The target is an enoyl-CoA hydratase from Mycobacteriales.

Target sequence: MNHVRTQDFSVIRCASADGIRHIQLSDAERNNTLGPQMVMELRTAIEKSTASETLLFSAEGRNFCAGGDHDELAKLSTDEFRAYVTGLKSLFGEILTASPSVVCVQRAAVGGGAELALRADLILAGDDAYFQFPQLSVGARVGAETLALLISRVGLGKARRWCLTGERIDAPSALKAGLIDDVVEPSELLSVGTDLAKKLAELSGAGVSRFKSTVNSLIVPADHSGIAVR

Starting nanobody, numbered sequentially along the chain: EVQLVESGGGLVQAGGSLRLSCAASGFTLSNSNSYWYRQAPGKEREWVAAIILRRYPYYADSVKGRFTISRDNSKNTVYLQMNSLKPEDTAVYYCNVLVFITEFDITDYWGQGTQVTVSS

Backbone model:
Amino acid sequence: MNHVRTQDFSVIRCASADGIRHIQLSDAERNNTLGPQMVMELRTAIEKSTASETLLFSAEGRNFCAGGDHDELAKLSTDEFRAYVTGLKSLFGEILTASPSVVCVQRAAVGGGAELALRADLILAGDDAYFQFPQLSVGARVGAETLALLISRVGLGKARRWCLTGERIDAPSALKAGLIDDVVEPSELLSVGTDLAKKLAELSGAGVSRFKSTVNSLIVPADHSGIAVR
Amino acid sequence: EVQLVESGGGLVQAGGSLRLSCAASGFTLSNSNSYWYRQAPGKEREWVAAIILRRYPYYADSVKGRFTISRDNSKNTVYLQMNSLKPEDTAVYYCNVLVFITEFDITDYWGQGTQVTVSS
Repeated sequence: MNHVRTQDFSVIRCASADGIRHIQLSDAERNNTLGPQMVMELRTAIEKSTASETLLFSAEGRNFCAGGDHDELAKLSTDEFRAYVTGLKSLFGEILTASPSVVCVQRAAVGGGAELALRADLILAGDDAYFQFPQLSVGARVGAETLALLISRVGLGKARRWCLTGERIDAPSALKAGLIDDVVEPSELLSVGTDLAKKLAELSGAGVSRFKSTVNSLIVPADHSGIAVR
Repeated sequence: EVQLVESGGGLVQAGGSLRLSCAASGFTLSNSNSYWYRQAPGKEREWVAAIILRRYPYYADSVKGRFTISRDNSKNTVYLQMNSLKPEDTAVYYCNVLVFITEFDITDYWGQGTQVTVSS
């Protein structure tokens, strides 16, 4: 193979090898913001993965993902904004229910960027990484699915505090609280993430799918009349 | 009853100013995105200005520096201050508000519009 074709991607890079679908955020000049183009390309890359592939997410440049770009979002018409929100919901659901996934976070994972990372099954961070949930301070929302994932990892107390304060959570604190699964040297982040993704790729796809479905059903309580208590 | 009512339009000479108001009733603006659009005769409706995420003002290039969008939550009203008006600003101006029911379930409301006419 003389070259990698990325013809339909402008803000990500994508490659498949050794049972891994590597999806790299590649809009470093804008801190890999989770805008309409980024959402569409990430969804396309996931849709084109096979059930036997493990997803490996990484980012080029300084920061993993700074979340939404307010200037870009403000220029959307009301209908375009609605389509963006629908696409974002679909993206997050697709990561949560797709093939096993590993995310490698360097430096900033902020707002929607932190929410994106939370959808991965395993979260590795460089020791330079930090997480932030500033949505309330900027008039945005922290969604119920994000809150369920966050509370499940760190407990109600830390989840409330971090969302209400919008404080920066450094990698050691994130690890101690259970937000992330491991901290590594930044120079080793991708290689460690790749090795972990290779291990996951050896698992049965059907078995992993059933496992993820079970985990997801335990996070989201049933809601109906007669009130199911969990 | 949910309503958005625009006011403040009218006839003004080029170089003049107008302030449009959009008063909301039946719901609150504090948890919403607010927009101003305009439609000139025979043209498609175009975006003019927005406050998204309840606090960040944005503008179309054609009005940047001349128009200011603002919101007064205590009065449940969105404003568009239009300065240095040009004949090409002549249009019906519409208020549009996008309300979040949940983070992924949204609806919007439109006002009836207010005419702005800028004479040369």

All the structures and binding outcomes here come from computation, and none was measured.

The first trial, L53Y in CDR2, was predicted to be advantageous. Leucine had rested against the target's His70 and Ala140; tyrosine kept both and also reached Gly139. A broad ring probably covered this patch better, especially beside a glycine, which leaves the backbone exposed. This variant became the current lead.

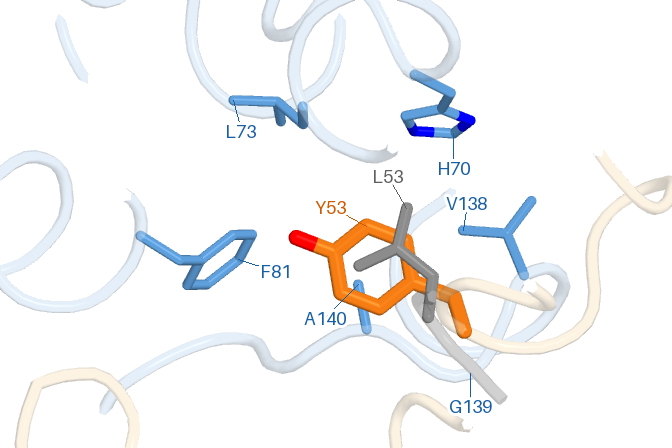
L53Y near the target's His70, Gly139 and Ala140, with the old side chain gray, the new one orange and target residues blue. In every panel, a dashed line is a polar contact in that particular model; the text follows the consensus of the predictions, so the two can differ.

With N96S in CDR3, predicted affinity was lower, so asparagine stayed. It had formed a hydrogen bond with the target's Thr78, which the shorter serine only grazed, suggesting that reach mattered. The binder's Asp108 also came close to the target's Asp79, an unfavorable pairing of negative charges.

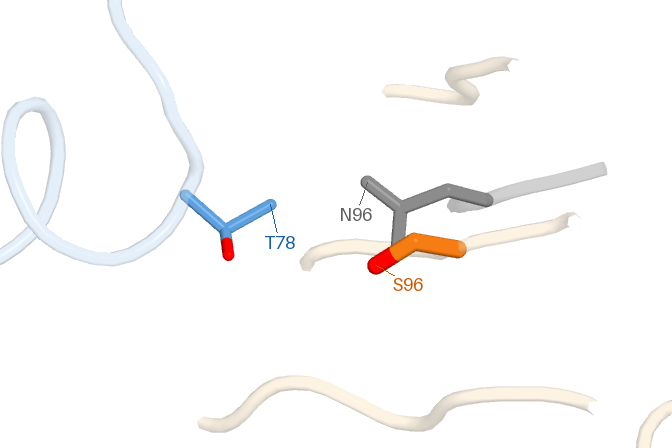
N96S beside the target's Thr78.

I52K, in CDR2, was predicted to be severely damaging and was discarded. Isoleucine had sat against the target's His70, Leu73 and Ala74, whereas the lysine variant could not be placed reliably. Burying a charge against this largely nonpolar helical surface would plausibly be costly.

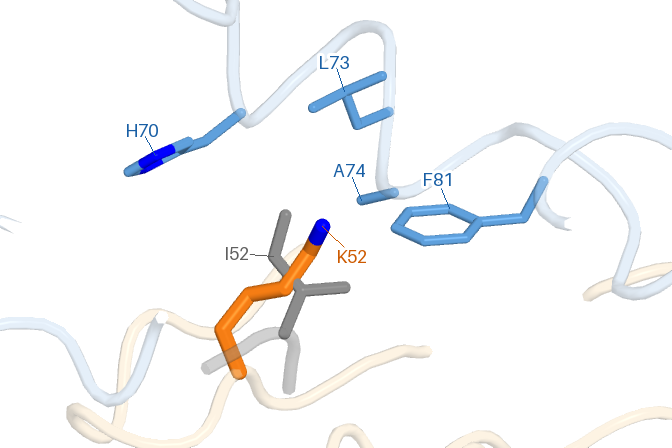
I52K overlaid on the earlier design's pose, near the target's His70, Leu73 and Ala74.

Predicted affinity was also much lower with Y53K. The ring's fit against the target's His70, Gly139 and Ala140 gave way to an uncertain binding arrangement. Lysine offers no flat face, and its charge may have been unwelcome near the target's Arg141. Tyrosine was retained.

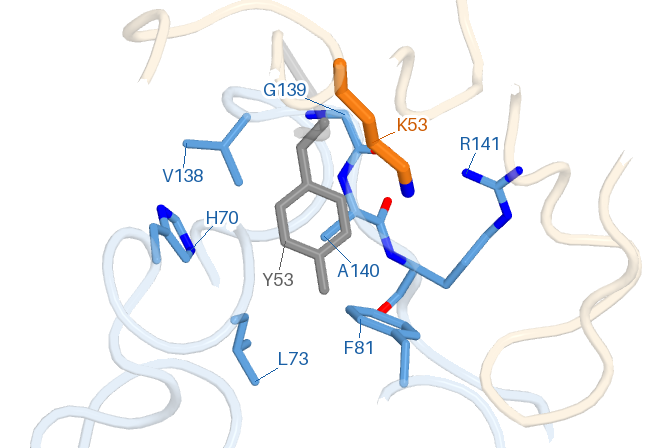
Y53K overlaid on the earlier design's pose, near the target's His70, Gly139, Ala140 and Arg141.

Y53P was predicted to be damaging and was dropped. This variant likewise lacked a dependable pose. Proline probably could not span the target surface from His70 to Ala140 as tyrosine had, and it may have constrained the CDR2 backbone.

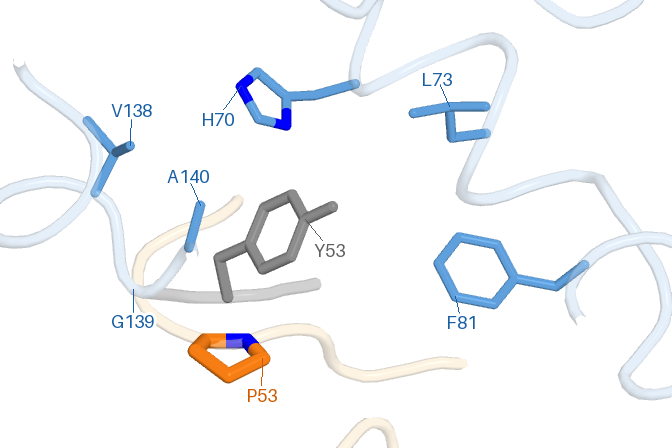
Y53P with the target's His70, Gly139 and Ala140.

In CDR3, F104Y was predicted to be tolerated, leaving the current lead in place. Phenylalanine had touched the target's Val85, Leu88, Lys89 and Phe92, and tyrosine kept all but Phe92. Elsewhere, the binder's Asn96 settled against target Thr78, and its Ile106 gained a backbone hydrogen bond to target Arg82. The added hydroxyl brought no evident net benefit.

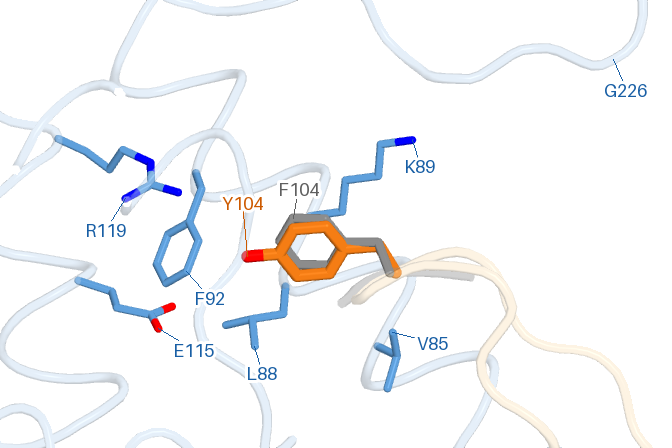
F104Y among the target's Val85, Leu88, Lys89 and Phe92.

Predicted affinity was higher with I106L, also in CDR3, and this change was carried forward. Isoleucine had contacted the target's Phe81, Arg82 and Val85, while leucine kept only Val85; the binder's Asn96 gained packing against target Thr78. These contacts do not readily explain the gain, although branching farther from the backbone may have suited the loop.

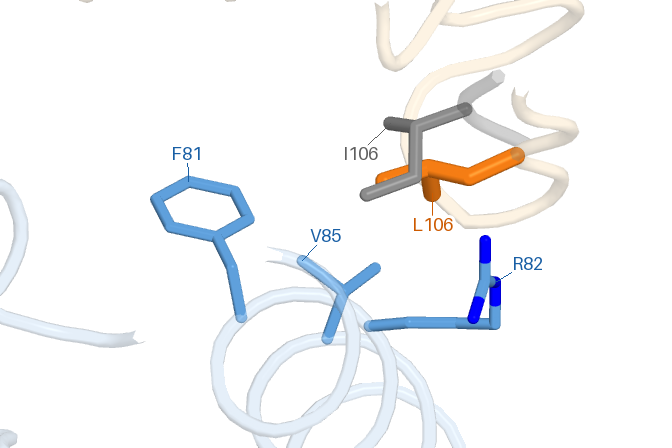
I106L beside the target's Phe81, Arg82 and Val85.

Y56F, in CDR2, left predicted affinity about the same and was not adopted. Tyrosine had leaned on the target's His70, and phenylalanine touched both His70 and Val138. The ring appeared sufficient without its hydroxyl.

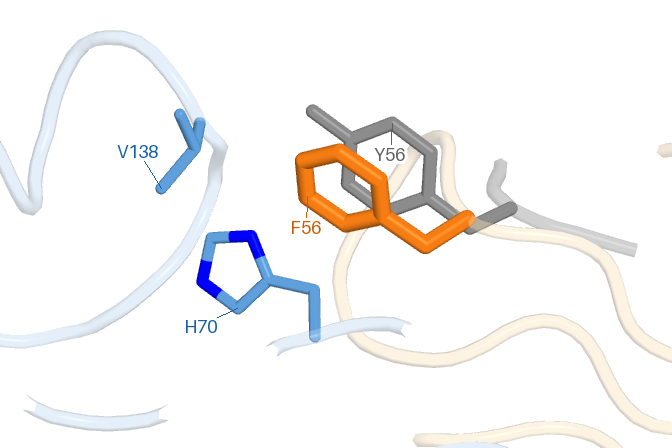
Y56F beside the target's His70 and Val138.

The same substitution in CDR1, Y35F, was predicted to be highly damaging. Tyrosine had packed against the target's Thr78, and without its hydroxyl no trustworthy pose emerged. A polar role is conceivable, but that packing contact alone does not account for so large an effect. The binder kept Tyr35.

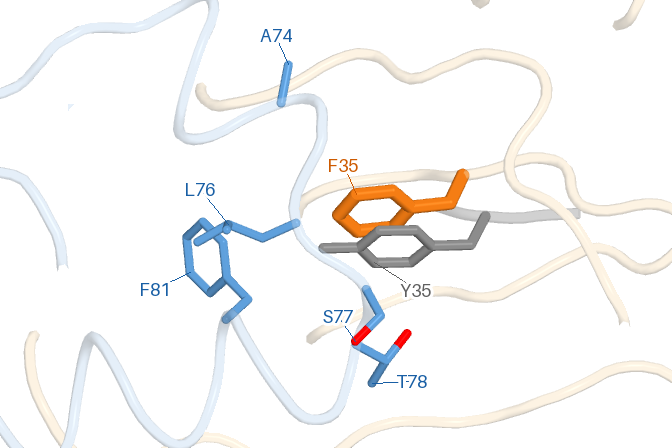
Y35F near the target's Ser77, Thr78 and Phe81.

T107E in CDR3 gave lower predicted affinity and was set aside. Threonine had brushed the target's Arg82, but glutamate found no lasting partner, despite the opposite charges. The binder's Asn31, Arg54 and Phe104 gained contacts with target Val229, Gly139 and Val85, respectively, while its Asp108 lost packing against target Thr78. A new negative charge next to Asp108 may have unsettled that part of the loop.

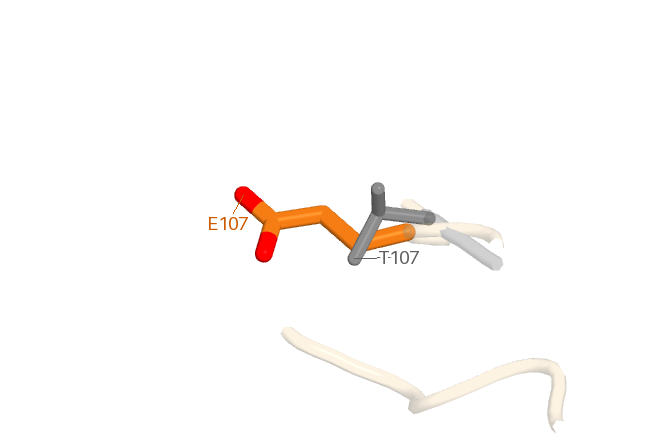
T107E, with no target residue close enough to be drawn.

P57T, in CDR2, was predicted to be strongly advantageous and joined the current lead. Proline had made no consistent contact, and threonine merely skimmed the target's Ala74. The new packing appeared elsewhere: binder Tyr35 met target Ser77, and the framework's Trp47 met target Lys75 and Leu76. Releasing proline's backbone constraint may have let the surrounding surface seat more closely.

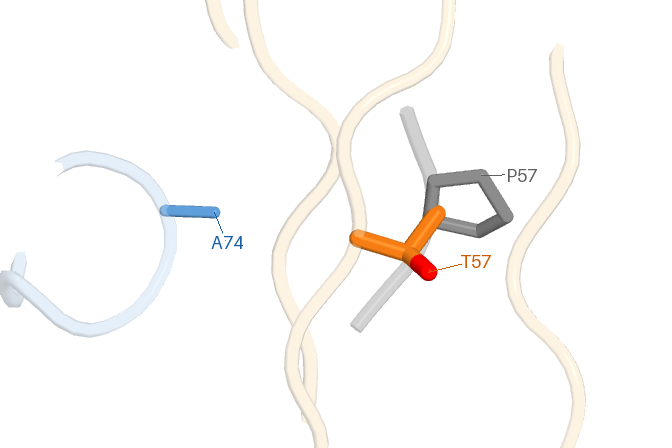
P57T near the target's Ala74.

Tried again on this background, Y56F was predicted to be tolerated. Both rings now lay against the target's His70 and Val138, and the binder's Phe104 picked up a contact with target Ser225. The hydroxyl again seemed dispensable, but with no clear gain, tyrosine remained.

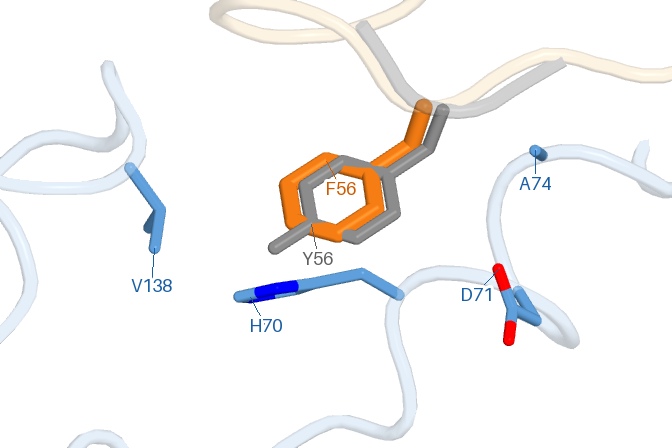
Y56F with the target's His70, Asp71, Ala74 and Val138.

For L106Y, predicted affinity was far lower, and leucine was kept. In the current lead, leucine nestled against the target's Phe81 and Val85, whereas the tyrosine variant had no convincing placement. Since both isoleucine and leucine had fitted, the larger, rigid ring probably crowded this helix face.

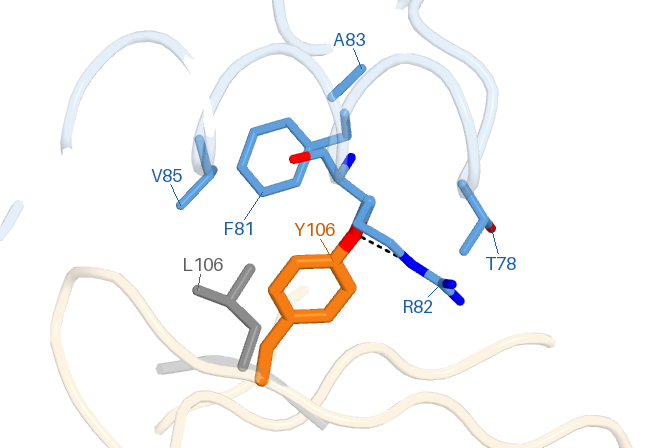
L106Y near the target's Phe81, Arg82 and Val85.

Y58M in CDR2 was predicted to be tolerated but was not taken forward. Methionine preserved tyrosine's contacts with the target's Ala74 and Lys75 and added Asp71. The binder's Phe104 gained target Val85, while its Trp47 lost target Leu76 and Ser77. An aromatic ring seemed unnecessary here.

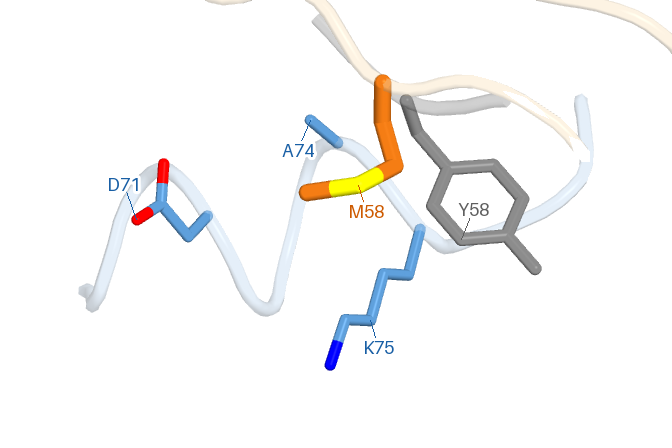
Y58M beside the target's Asp71, Ala74 and Lys75.

Removing that side chain altogether, Y58G, gave higher predicted affinity, and the variant became the current lead. Glycine scarcely reached the target's Ala74 and Lys75, and the binder's Trp47 lost target Leu76, so the contacts leave the gain unexplained. Relief of crowding or extra backbone freedom, which methionine would not have provided, is a possible reason.

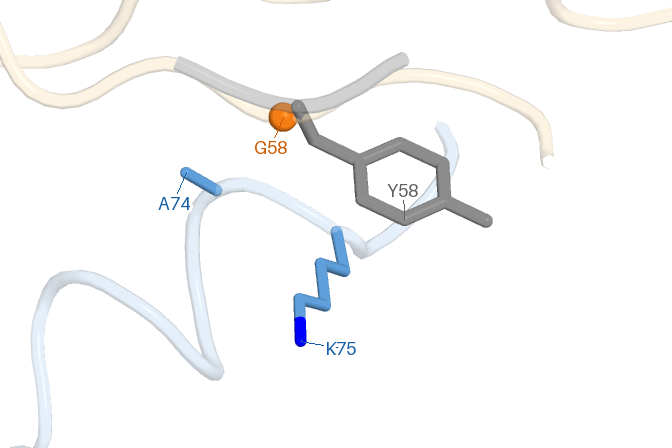
Y58G near the target's Ala74 and Lys75.

Y53F was predicted to be tolerated, and the current lead stood. Either ring covered the target's His70, Phe81, Gly139 and Ala140, although the binder's Phe104 lost contact with target Phe92. This suggested that tyrosine's earlier advantage over leucine had come mainly from its ring.

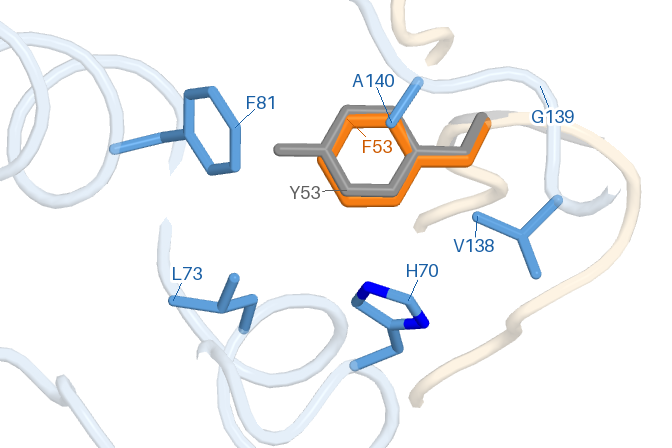
Y53F among the target's His70, Phe81, Gly139 and Ala140.

The best design overall carried L53Y/P57T/Y58G/I106L, with a confidently modelled interface and much higher predicted affinity than the starting nanobody.

Final sequence: EVQLVESGGGLVQAGGSLRLSCAASGFTLSNSNSYWYRQAPGKEREWVAAIIYRRYTGYADSVKGRFTISRDNSKNTVYLQMNSLKPEDTAVYYCNVLVFITEFDLTDYWGQGTQVTVSS

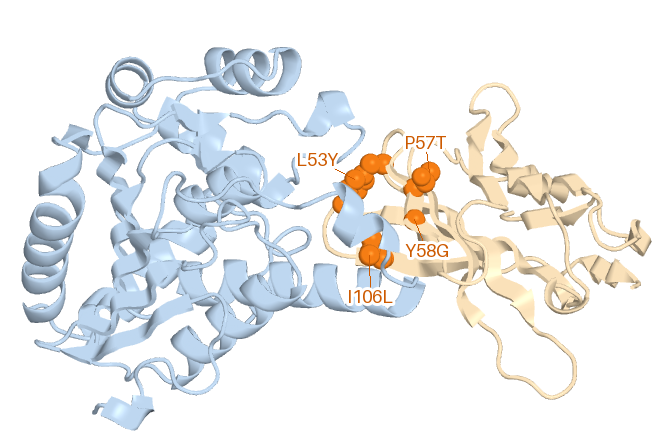
The whole final complex, with the target pale blue, the binder pale orange and side chains that differ from the start as orange spheres.

Against this target, the predictions favored nonpolar packing around a polar anchor at the target's Thr78. The binder's Tyr37 and Asn96 formed hydrogen bonds to that threonine, while Tyr35, Leu98 and Asp108 packed against it. Binder Asp108 also made a salt bridge with target Arg82, Phe100 lay against target Phe81 and Arg141, and Glu103 bonded to the backbone of target Ala144 and Glu145. Of these binder positions, only 35 and 96 were varied, and they preferred tyrosine and asparagine.

In CDR2, the predictions favored isoleucine at 52 against target Leu73 and Ala74, and an aromatic ring at 53 across target His70, Phe81, Gly139 and Ala140. Threonine at 57 and glycine at 58 were preferred despite little direct contact. Either tyrosine or phenylalanine served at 56, and at 104 against target Leu88 and Lys89, while leucine suited 106 against target Phe81 and Val85. The predictions argued against lysine at 52 or 53, proline at 53 or 57, phenylalanine at 35, serine at 96, tyrosine at 106 and glutamate at 107.